The target is a DUF1007 family protein from Paracoccaceae.

Target sequence: MPEPRRARFRTGLALAACLSAGSAAAHPHVFIDGGANPVFDAEGRITALQVTWIYDPFTSLYMAEELGLPSDPDTPLSAEERASLARYQTEWAEGFEGDSYLTRDGTPAALSGPLEADAEISEGRVVIRFLRRVETPFRPAPEAEIAVYDPSYYTAYAITDAPEAEGNAAGCSLTLESFEPTQDLAALQQSLFDIPADEDPDQDLGGLFADRIEIRCD

Starting minibinder sequence: MSLLEYILASMDSESMKKVLKVVEEVYDEGDYESVEELAEIVKEQLKDDPKITLDQVQYIAERYLEENQ

Modelled complex:
Amino acid sequence: MPEPRRARFRTGLALAACLSAGSAAAHPHVFIDGGANPVFDAEGRITALQVTWIYDPFTSLYMAEELGLPSDPDTPLSAEERASLARYQTEWAEGFEGDSYLTRDGTPAALSGPLEADAEISEGRVVIRFLRRVETPFRPAPEAEIAVYDPSYYTAYAITDAPEAEGNAAGCSLTLESFEPTQDLAALQQSLFDIPADEDPDQDLGGLFADRIEIRCD
Amino acid sequence: MSLLEYILASMDSESMKKVLKVVEEVYDEGDYESVEELAEIVKEQLKDDPKITLDQVQYIAERYLEENQ
Repeated sequence: MPEPRRARFRTGLALAACLSAGSAAAHPHVFIDGGANPVFDAEGRITALQVTWIYDPFTSLYMAEELGLPSDPDTPLSAEERASLARYQTEWAEGFEGDSYLTRDGTPAALSGPLEADAEISEGRVVIRFLRRVETPFRPAPEAEIAVYDPSYYTAYAITDAPEAEGNAAGCSLTLESFEPTQDLAALQQSLFDIPADEDPDQDLGGLFADRIEIRCD
Repeated sequence: MSLLEYILASMDSESMKKVLKVVEEVYDEGDYESVEELAEIVKEQLKDDPKITLDQVQYIAERYLEENQ
């Protein structure tokens, strides 16, 4: 079974000698919508992120074909099919950081791998939902930030769900900060499209283009 | 919006399935020397469907090769 492409392999070879304009081999290949929402305990501490991945229509079709799933949008998946699809996307390879990140005052907070994963196909798109436990729960005072991105920019994420807290978020506010490129960042983003698909950037640049959720608590 | 986002937004599911199936068939036969040639062969087999463009076929062929090589 082929693994999801999480900065593993890109085709395109170093065809620099060919100098293909706008090489299609070096670009984001997967587009994921959704979000990552905080879950609070009764004491107002963040204890988990609820992550939603809504895959682009082609990647969704490809996964359905690989797993032998019904591609008819009116045919619901069986419980076994949902479990298979969820496992397909949540059996992460060693070293994969999950493409969702939480920081507390600029310092990374440790997150578990995926828990309680579930899947469905909705309007031709695969939807994966899972929890990531915050290993050391904390109250985000004065602030914390959630970011959703692939460091290698093989997958382009967008936070399209309105930010929403579960549990006791009294005294907290959530603000979605959608990526809006300056002219220089737009040029940098375009240059990443030109990197051959079988190469990763020398730098972890995908985070520069991330949508973010700012969390501020009293 | 990137060119790839436009390509993905422009294809309905039936068209994507049709292209993917032909890409798989030509890939399995192996009678091509580049992804560009693979895409041209596939596009020629689908020439009677005006909704399907070479850019769309090229994208799906590239994705297929990355997943299967």

All structures and binding outcomes here are computed, not measured.

The first round mutates the binder's glutamate 66 to histidine. Versus the starting design, it is predicted to bind far better. In binder helix 4, Glu66 hydrogen-bonds to the target's His29 and Tyr154 and rests against His29. His66 gives up His29, keeps the bond to Tyr154 and packs against that residue too. Pairing two rings may help, although the binder also shifts and loses some packing elsewhere, so the cause is uncertain. This variant becomes the running best.

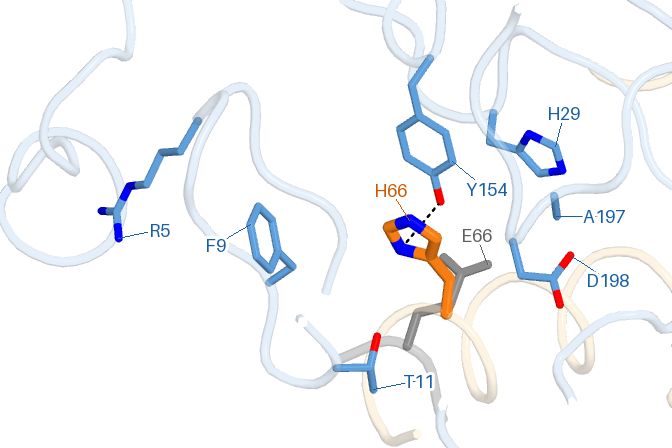
Glutamate 66 to histidine, with the old side chain gray, the new one orange and target residues, including His29 and Tyr154, blue. In every panel, a dashed line is a polar contact in that particular model; only those that persist from model to model count as bonds in the text.

The next round scores arginine 63 to lysine, and the predicted verdict is a large loss. The binder's Arg63 hydrogen-bonds to the target's Thr59 and His29 backbone while lying against His29 and Phe58. With lysine, the binder cannot be placed reliably. Since both side chains are positive, the likely requirement is arginine's flat guanidinium group, which donates hydrogen bonds in several directions. Arg63 stays.

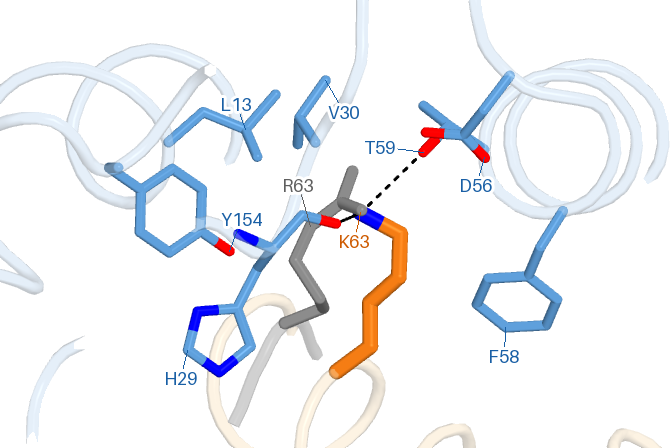
Arginine 63 to lysine, with target His29, Asp56, Phe58 and Thr59.

For valine 35 to glutamate in the binder, the computed binding verdict is roughly steady. This position in helix 3 makes no lasting contact with the target in either form. The pose moves and the binder's Glu62 picks up the target's His29, but with no clear benefit, and the mutation is set aside.

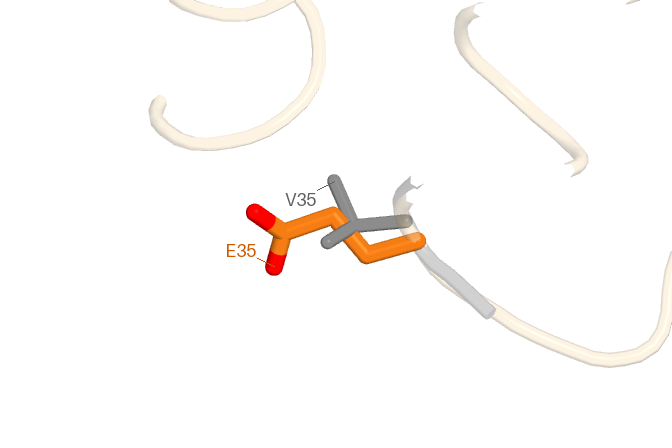
Valine 35 to glutamate, with the old binder overlaid on the new pose and no target residue near enough to draw.

If you mutate glutamate 67 to tyrosine in this binder, predicted binding goes down. Both side chains lean on the target's Tyr62 from helix 4, so the ring finds no new partner. Meanwhile the binder shifts: its Leu8 regains the target's Phe58, but its His66 loses the hydrogen bond to the target's Tyr154. That trade may be the cost, and the running best is unchanged.

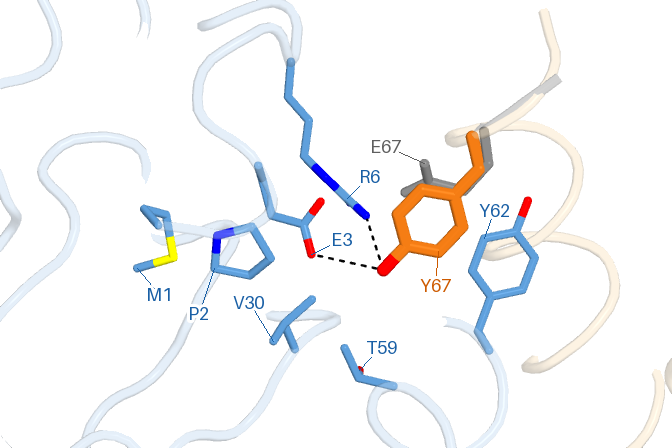
Glutamate 67 to tyrosine, with target Glu3, Arg6, Thr59 and Tyr62.

For binding to the target, glutamate 36 to glutamine is predicted to be inconsequential. Glu36, in binder helix 3, only grazes the target's Ser20, and glutamine holds no regular contact, so this charge seems to matter little. The binder's Arg63 gains a hydrogen bond to the target's Tyr154 in the adjusted pose, to no evident effect. The mutation is not kept.

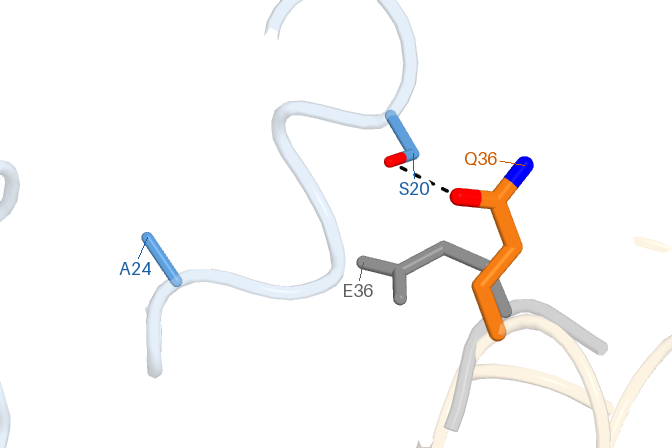
Glutamate 36 to glutamine, with target Ser20 and Ala24.

If the binder undergoes mutation of tyrosine 64 to methionine, its complex with the target is expected to form far less readily. Tyr64, in helix 4, sits against the target's Tyr62. Methionine finds no stable contact, the pose changes, and the binder's Asn68 loses its hydrogen bond to the same Tyr62. A flexible chain apparently cannot replace the broad, rigid ring here, so Tyr64 remains.

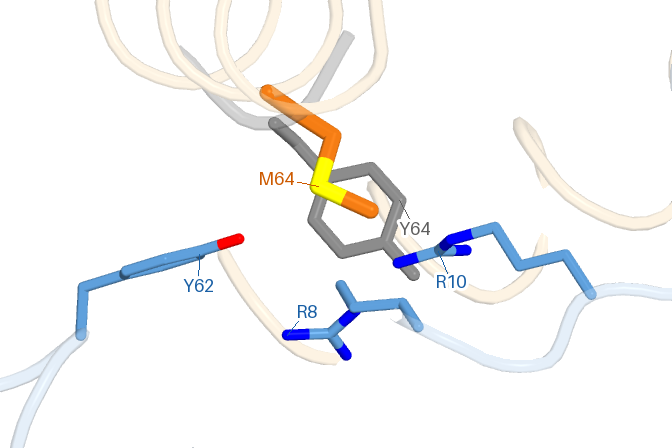
Tyrosine 64 to methionine, with target Arg8, Arg10 and Tyr62.

Versus the running best, a binder with tyrosine 59 mutated to phenylalanine is predicted to bind far worse. This helix 4 mutation removes only a hydroxyl. The ring still meets the target's Phe58, but the hydrogen bond to the backbone of the target's His29 is gone, and contacts gained as the binder moves do not compensate. That bond probably helps fix the helix against the target loop. Tyr59 is retained.

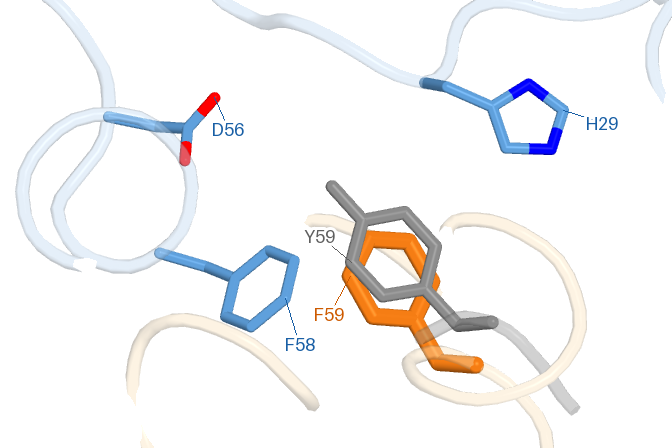
Tyrosine 59 to phenylalanine, with target His29, Asp56 and Phe58.

The next round scores serine 13 to arginine, and the predicted verdict is a gain. Ser13, in binder helix 2, just brushes the target's Leu61, whereas arginine extends to Pro73 in a target loop. As the pose adjusts, the binder's Tyr59 and Glu62 add contacts with the target's His29, and the binder's Met16 leaves Leu61. The longer reach plausibly supplies an extra foothold. Arg13 joins His66 in the running best.

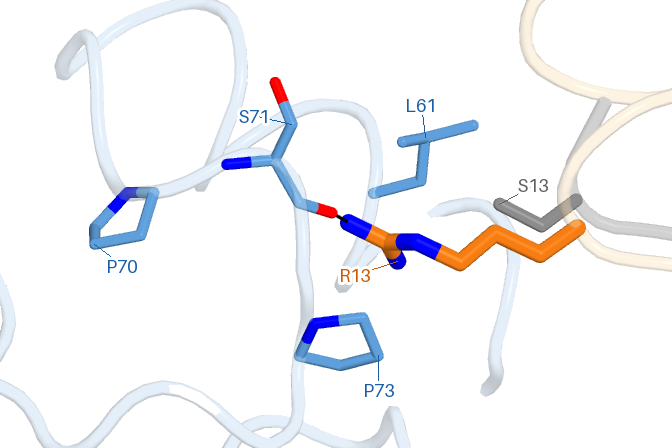
Serine 13 to arginine, with target Leu61, Pro70, Ser71 and Pro73.

For histidine 66 back to glutamate, the computed verdict is worsened binding. Glutamate hydrogen-bonds to the target's His29 and Tyr154 and still packs against Tyr154, but the binder's Glu62 loses its own bond to His29. The two acidic side chains may compete for one partner in this setting. His66 is kept.

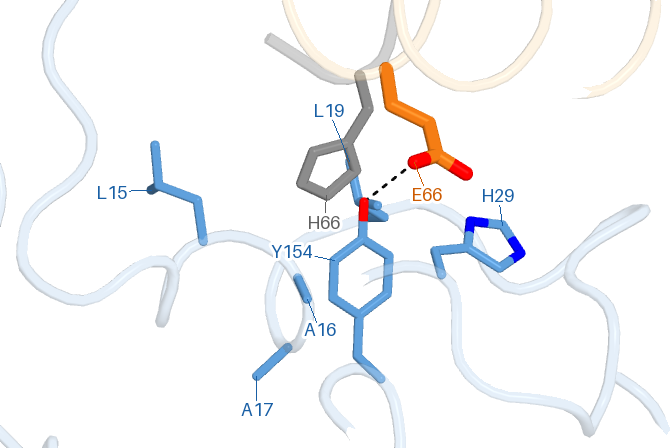
Histidine 66 to glutamate, with target Leu19, His29 and Tyr154.

If you instead mutate histidine 66 to valine, modelled binding goes down. Valine still touches the target's Tyr154, but its side chain cannot hydrogen-bond. The binder's Leu4, Tyr59 and Glu62 also each lose a contact with the target's His29. Nonpolar packing alone seems insufficient here, and the running best stands.

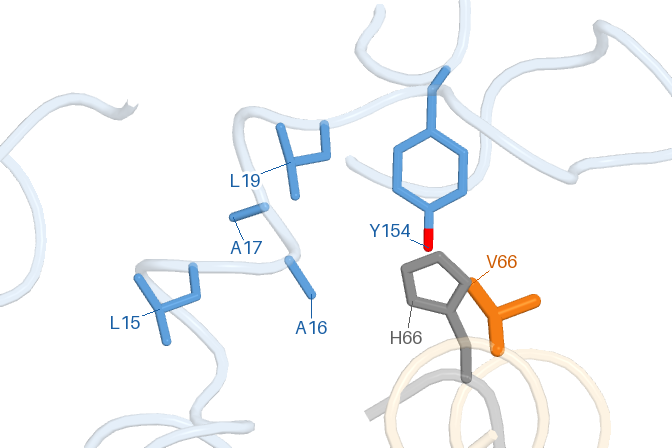
Histidine 66 to valine, with target Leu15, Leu19 and Tyr154.

For binding to the target, arginine 63 to leucine is predicted to be very harmful. In the running best, Arg63 hydrogen-bonds to the target's Thr59, Tyr154 and His29 backbone, besides packing against His29 and Phe58. Leucine can make none of those bonds, and no dependable pose emerges. Taken with the lysine result, this suggests that neither charge nor hydrophobic bulk alone is enough. Arg63 stays again.

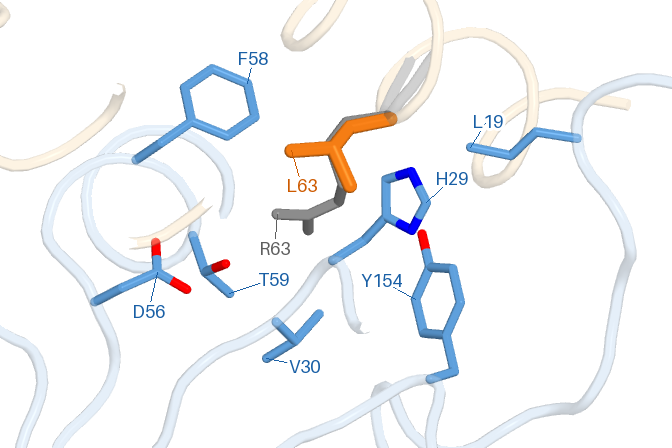
Arginine 63 to leucine, with the variant overlaid on the earlier pose beside target His29, Phe58, Thr59 and Tyr154.

If the binder undergoes two mutations together, leucine 4 to tyrosine and glutamate 67 to tryptophan, the complex is expected to form more readily. In helix 1, Tyr4 keeps leucine's contacts with the target's His29 and Phe31 and adds His27. In helix 4, Trp67 keeps the target's Tyr62, spreads onto Pro4, Phe58 and Thr59, and hydrogen-bonds to the Pro4 backbone. The pose shifts too, bringing binder Leu8 onto target Phe58 and binder Asn68 onto target Arg6. Both new aromatics cover more surface, but this round alone cannot divide the credit. Both enter the running best.

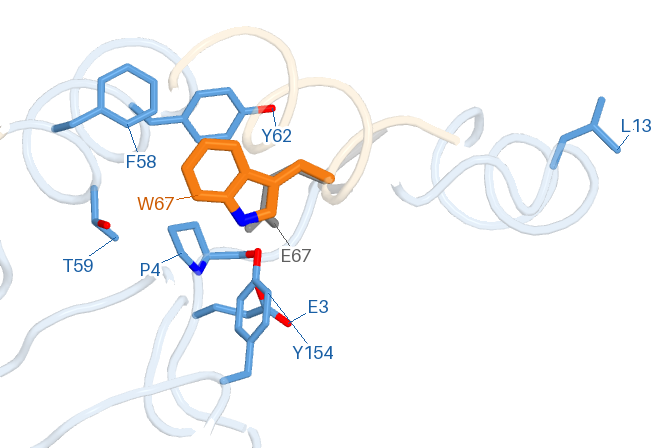
Glutamate 67 to tryptophan, with target Pro4, Phe58, Thr59 and Tyr62.

Versus the running best, a variant combining histidine 66 to glutamate with tryptophan 67 to glutamate is predicted to bind about equally well. Position 67 falls back to touching only the target's Tyr62. Position 66 trades histidine's hydrogen bond, now made to the target's Glu3, for bonds to the target's His29 and Tyr154. Histidine's earlier advantage therefore seems to depend on context, perhaps fading once the binder's Tyr4 is present. The running best does not change.

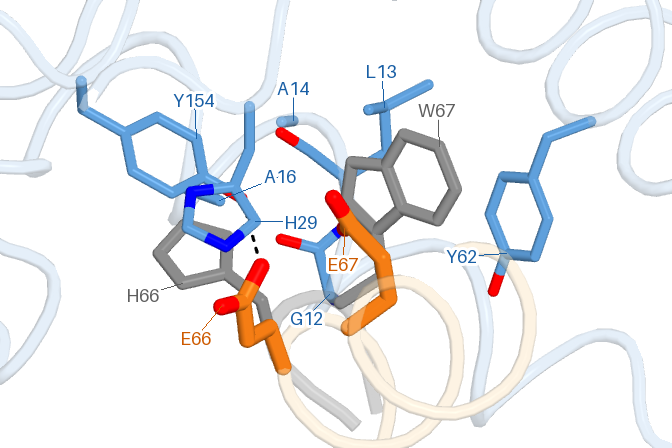
Histidine 66 to glutamate and tryptophan 67 to glutamate, with target His29, Tyr62 and Tyr154.

The next round scores tryptophan 67 to glutamate alone, and the predicted verdict is neutral. Contacts with the target's Pro4, Phe58 and Thr59 disappear at little cost, leaving Tyr62. Because this variant retains Tyr4, it points to leucine 4 to tyrosine as the main source of the paired gain. A side chain can touch a great deal and contribute little. With no improvement on offer, Trp67 carries forward.

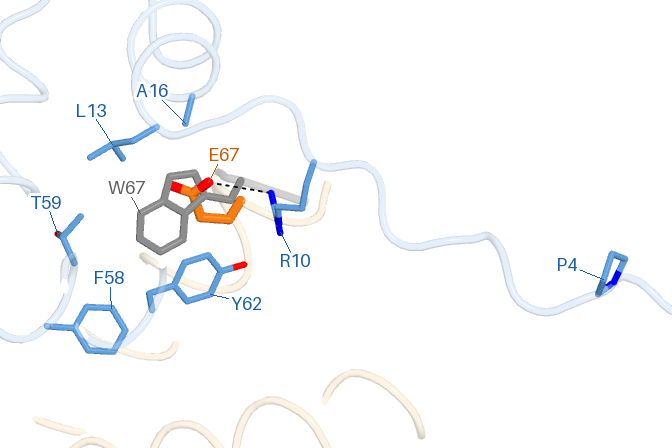
Tryptophan 67 to glutamate, with target Pro4, Phe58, Thr59 and Tyr62.

For arginine 13 to methionine in the binder, the computed verdict is greatly worsened binding. Arg13 now hydrogen-bonds to the backbone of the target's Ser71 as well as lying against Pro73. Methionine has no side-chain donor and settles on the target's Leu61 instead, while the binder shifts and its Asn68 stops packing against the target's Arg6. Losing hold of the Ser71 loop is the likely cause, and Arg13 remains.

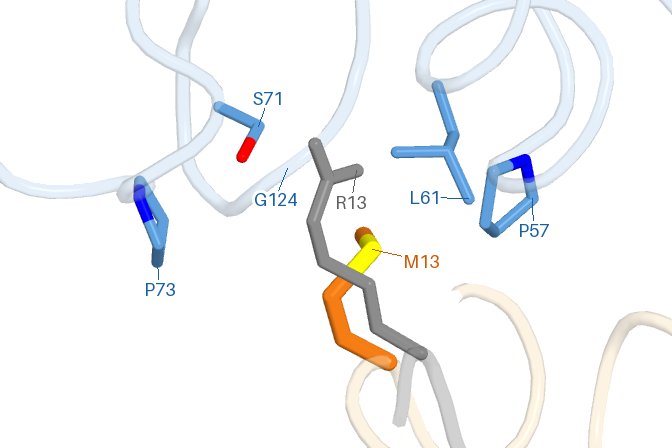
Arginine 13 to methionine, with target Leu61, Ser71 and Pro73.

If you mutate tyrosine 59 to valine, predicted binding goes down sharply. The short side chain loses both the backbone hydrogen bond to the target's His29 and the packing against His29 and Phe58. In the altered pose, the binder's Leu8 also leaves the target's Phe31 and Asp56. Valine and phenylalanine both lack the hydroxyl, which supports the inference that its bond is central. Tyr59 is kept.

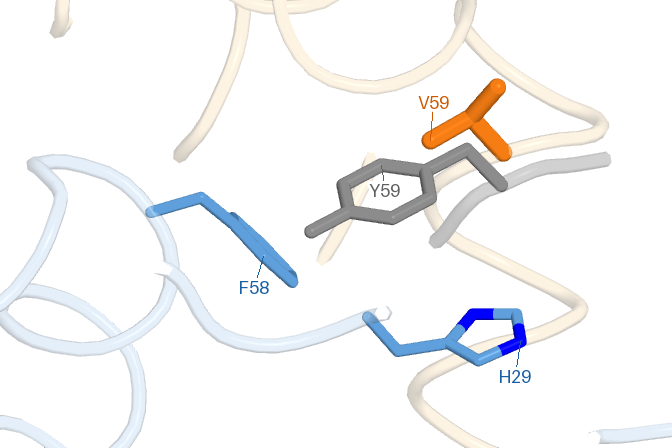
Tyrosine 59 to valine, with target His29 and Phe58.

For binding to the target, arginine 13 to valine is predicted to be harmful. Valine gives up the target's Ser71 and Pro73 and finds no regular partner, and the pose moves. This again suggests a need for a long hydrogen-bond donor, though the contacts do not explain why valine costs less than methionine. Arg13 stays.

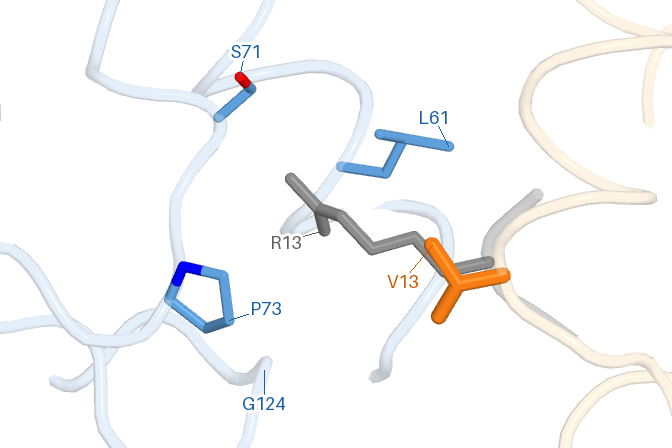
Arginine 13 to valine, with target Leu61, Ser71, Pro73 and Gly124.

The best design overall carries leucine 4 to tyrosine, serine 13 to arginine, glutamate 66 to histidine and glutamate 67 to tryptophan. It is predicted to bind far better than the start, and its interface is modelled with confidence.

Final sequence: MSLYEYILASMDRESMKKVLKVVEEVYDEGDYESVEELAEIVKEQLKDDPKITLDQVQYIAERYLHWNQ

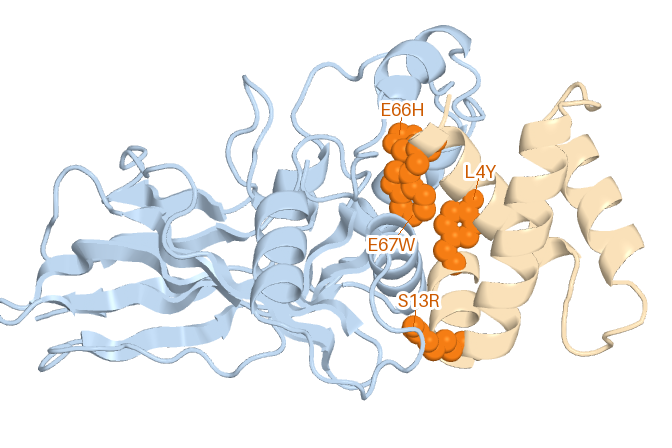
The whole final complex, with the target pale blue, the binder pale orange and the side chains that differ from the start as orange spheres.

The predictions favor a binder whose helix 4 combines precise hydrogen bonds with aromatic packing. They call for tyrosine at 59 and arginine at 63, both bonding to the target's His29 backbone and resting on its Phe58, and for tyrosine at 64 against the target's Tyr62. Around this core, they favor arginine at 13 to reach the target's Ser71 and Pro73, and probably tyrosine at 4 to span its His27, His29 and Phe31. The binder's Leu8, Met16, Leu20 and Ile60 add nonpolar packing around the target's Phe58, though no round tests them.

Histidine is the safest choice at binder position 66, although glutamate does about as well in a design with Tyr4. Position 67 accepts tryptophan or glutamate, while tyrosine fares worse where it is tried, and the mutations at 35 and 36 make little difference. Above all, the predictions argue against removing the hydrogen-bonding groups at 13, 59 and 63 or the ring at 64, even through swaps that look as mild as arginine to lysine or tyrosine to phenylalanine.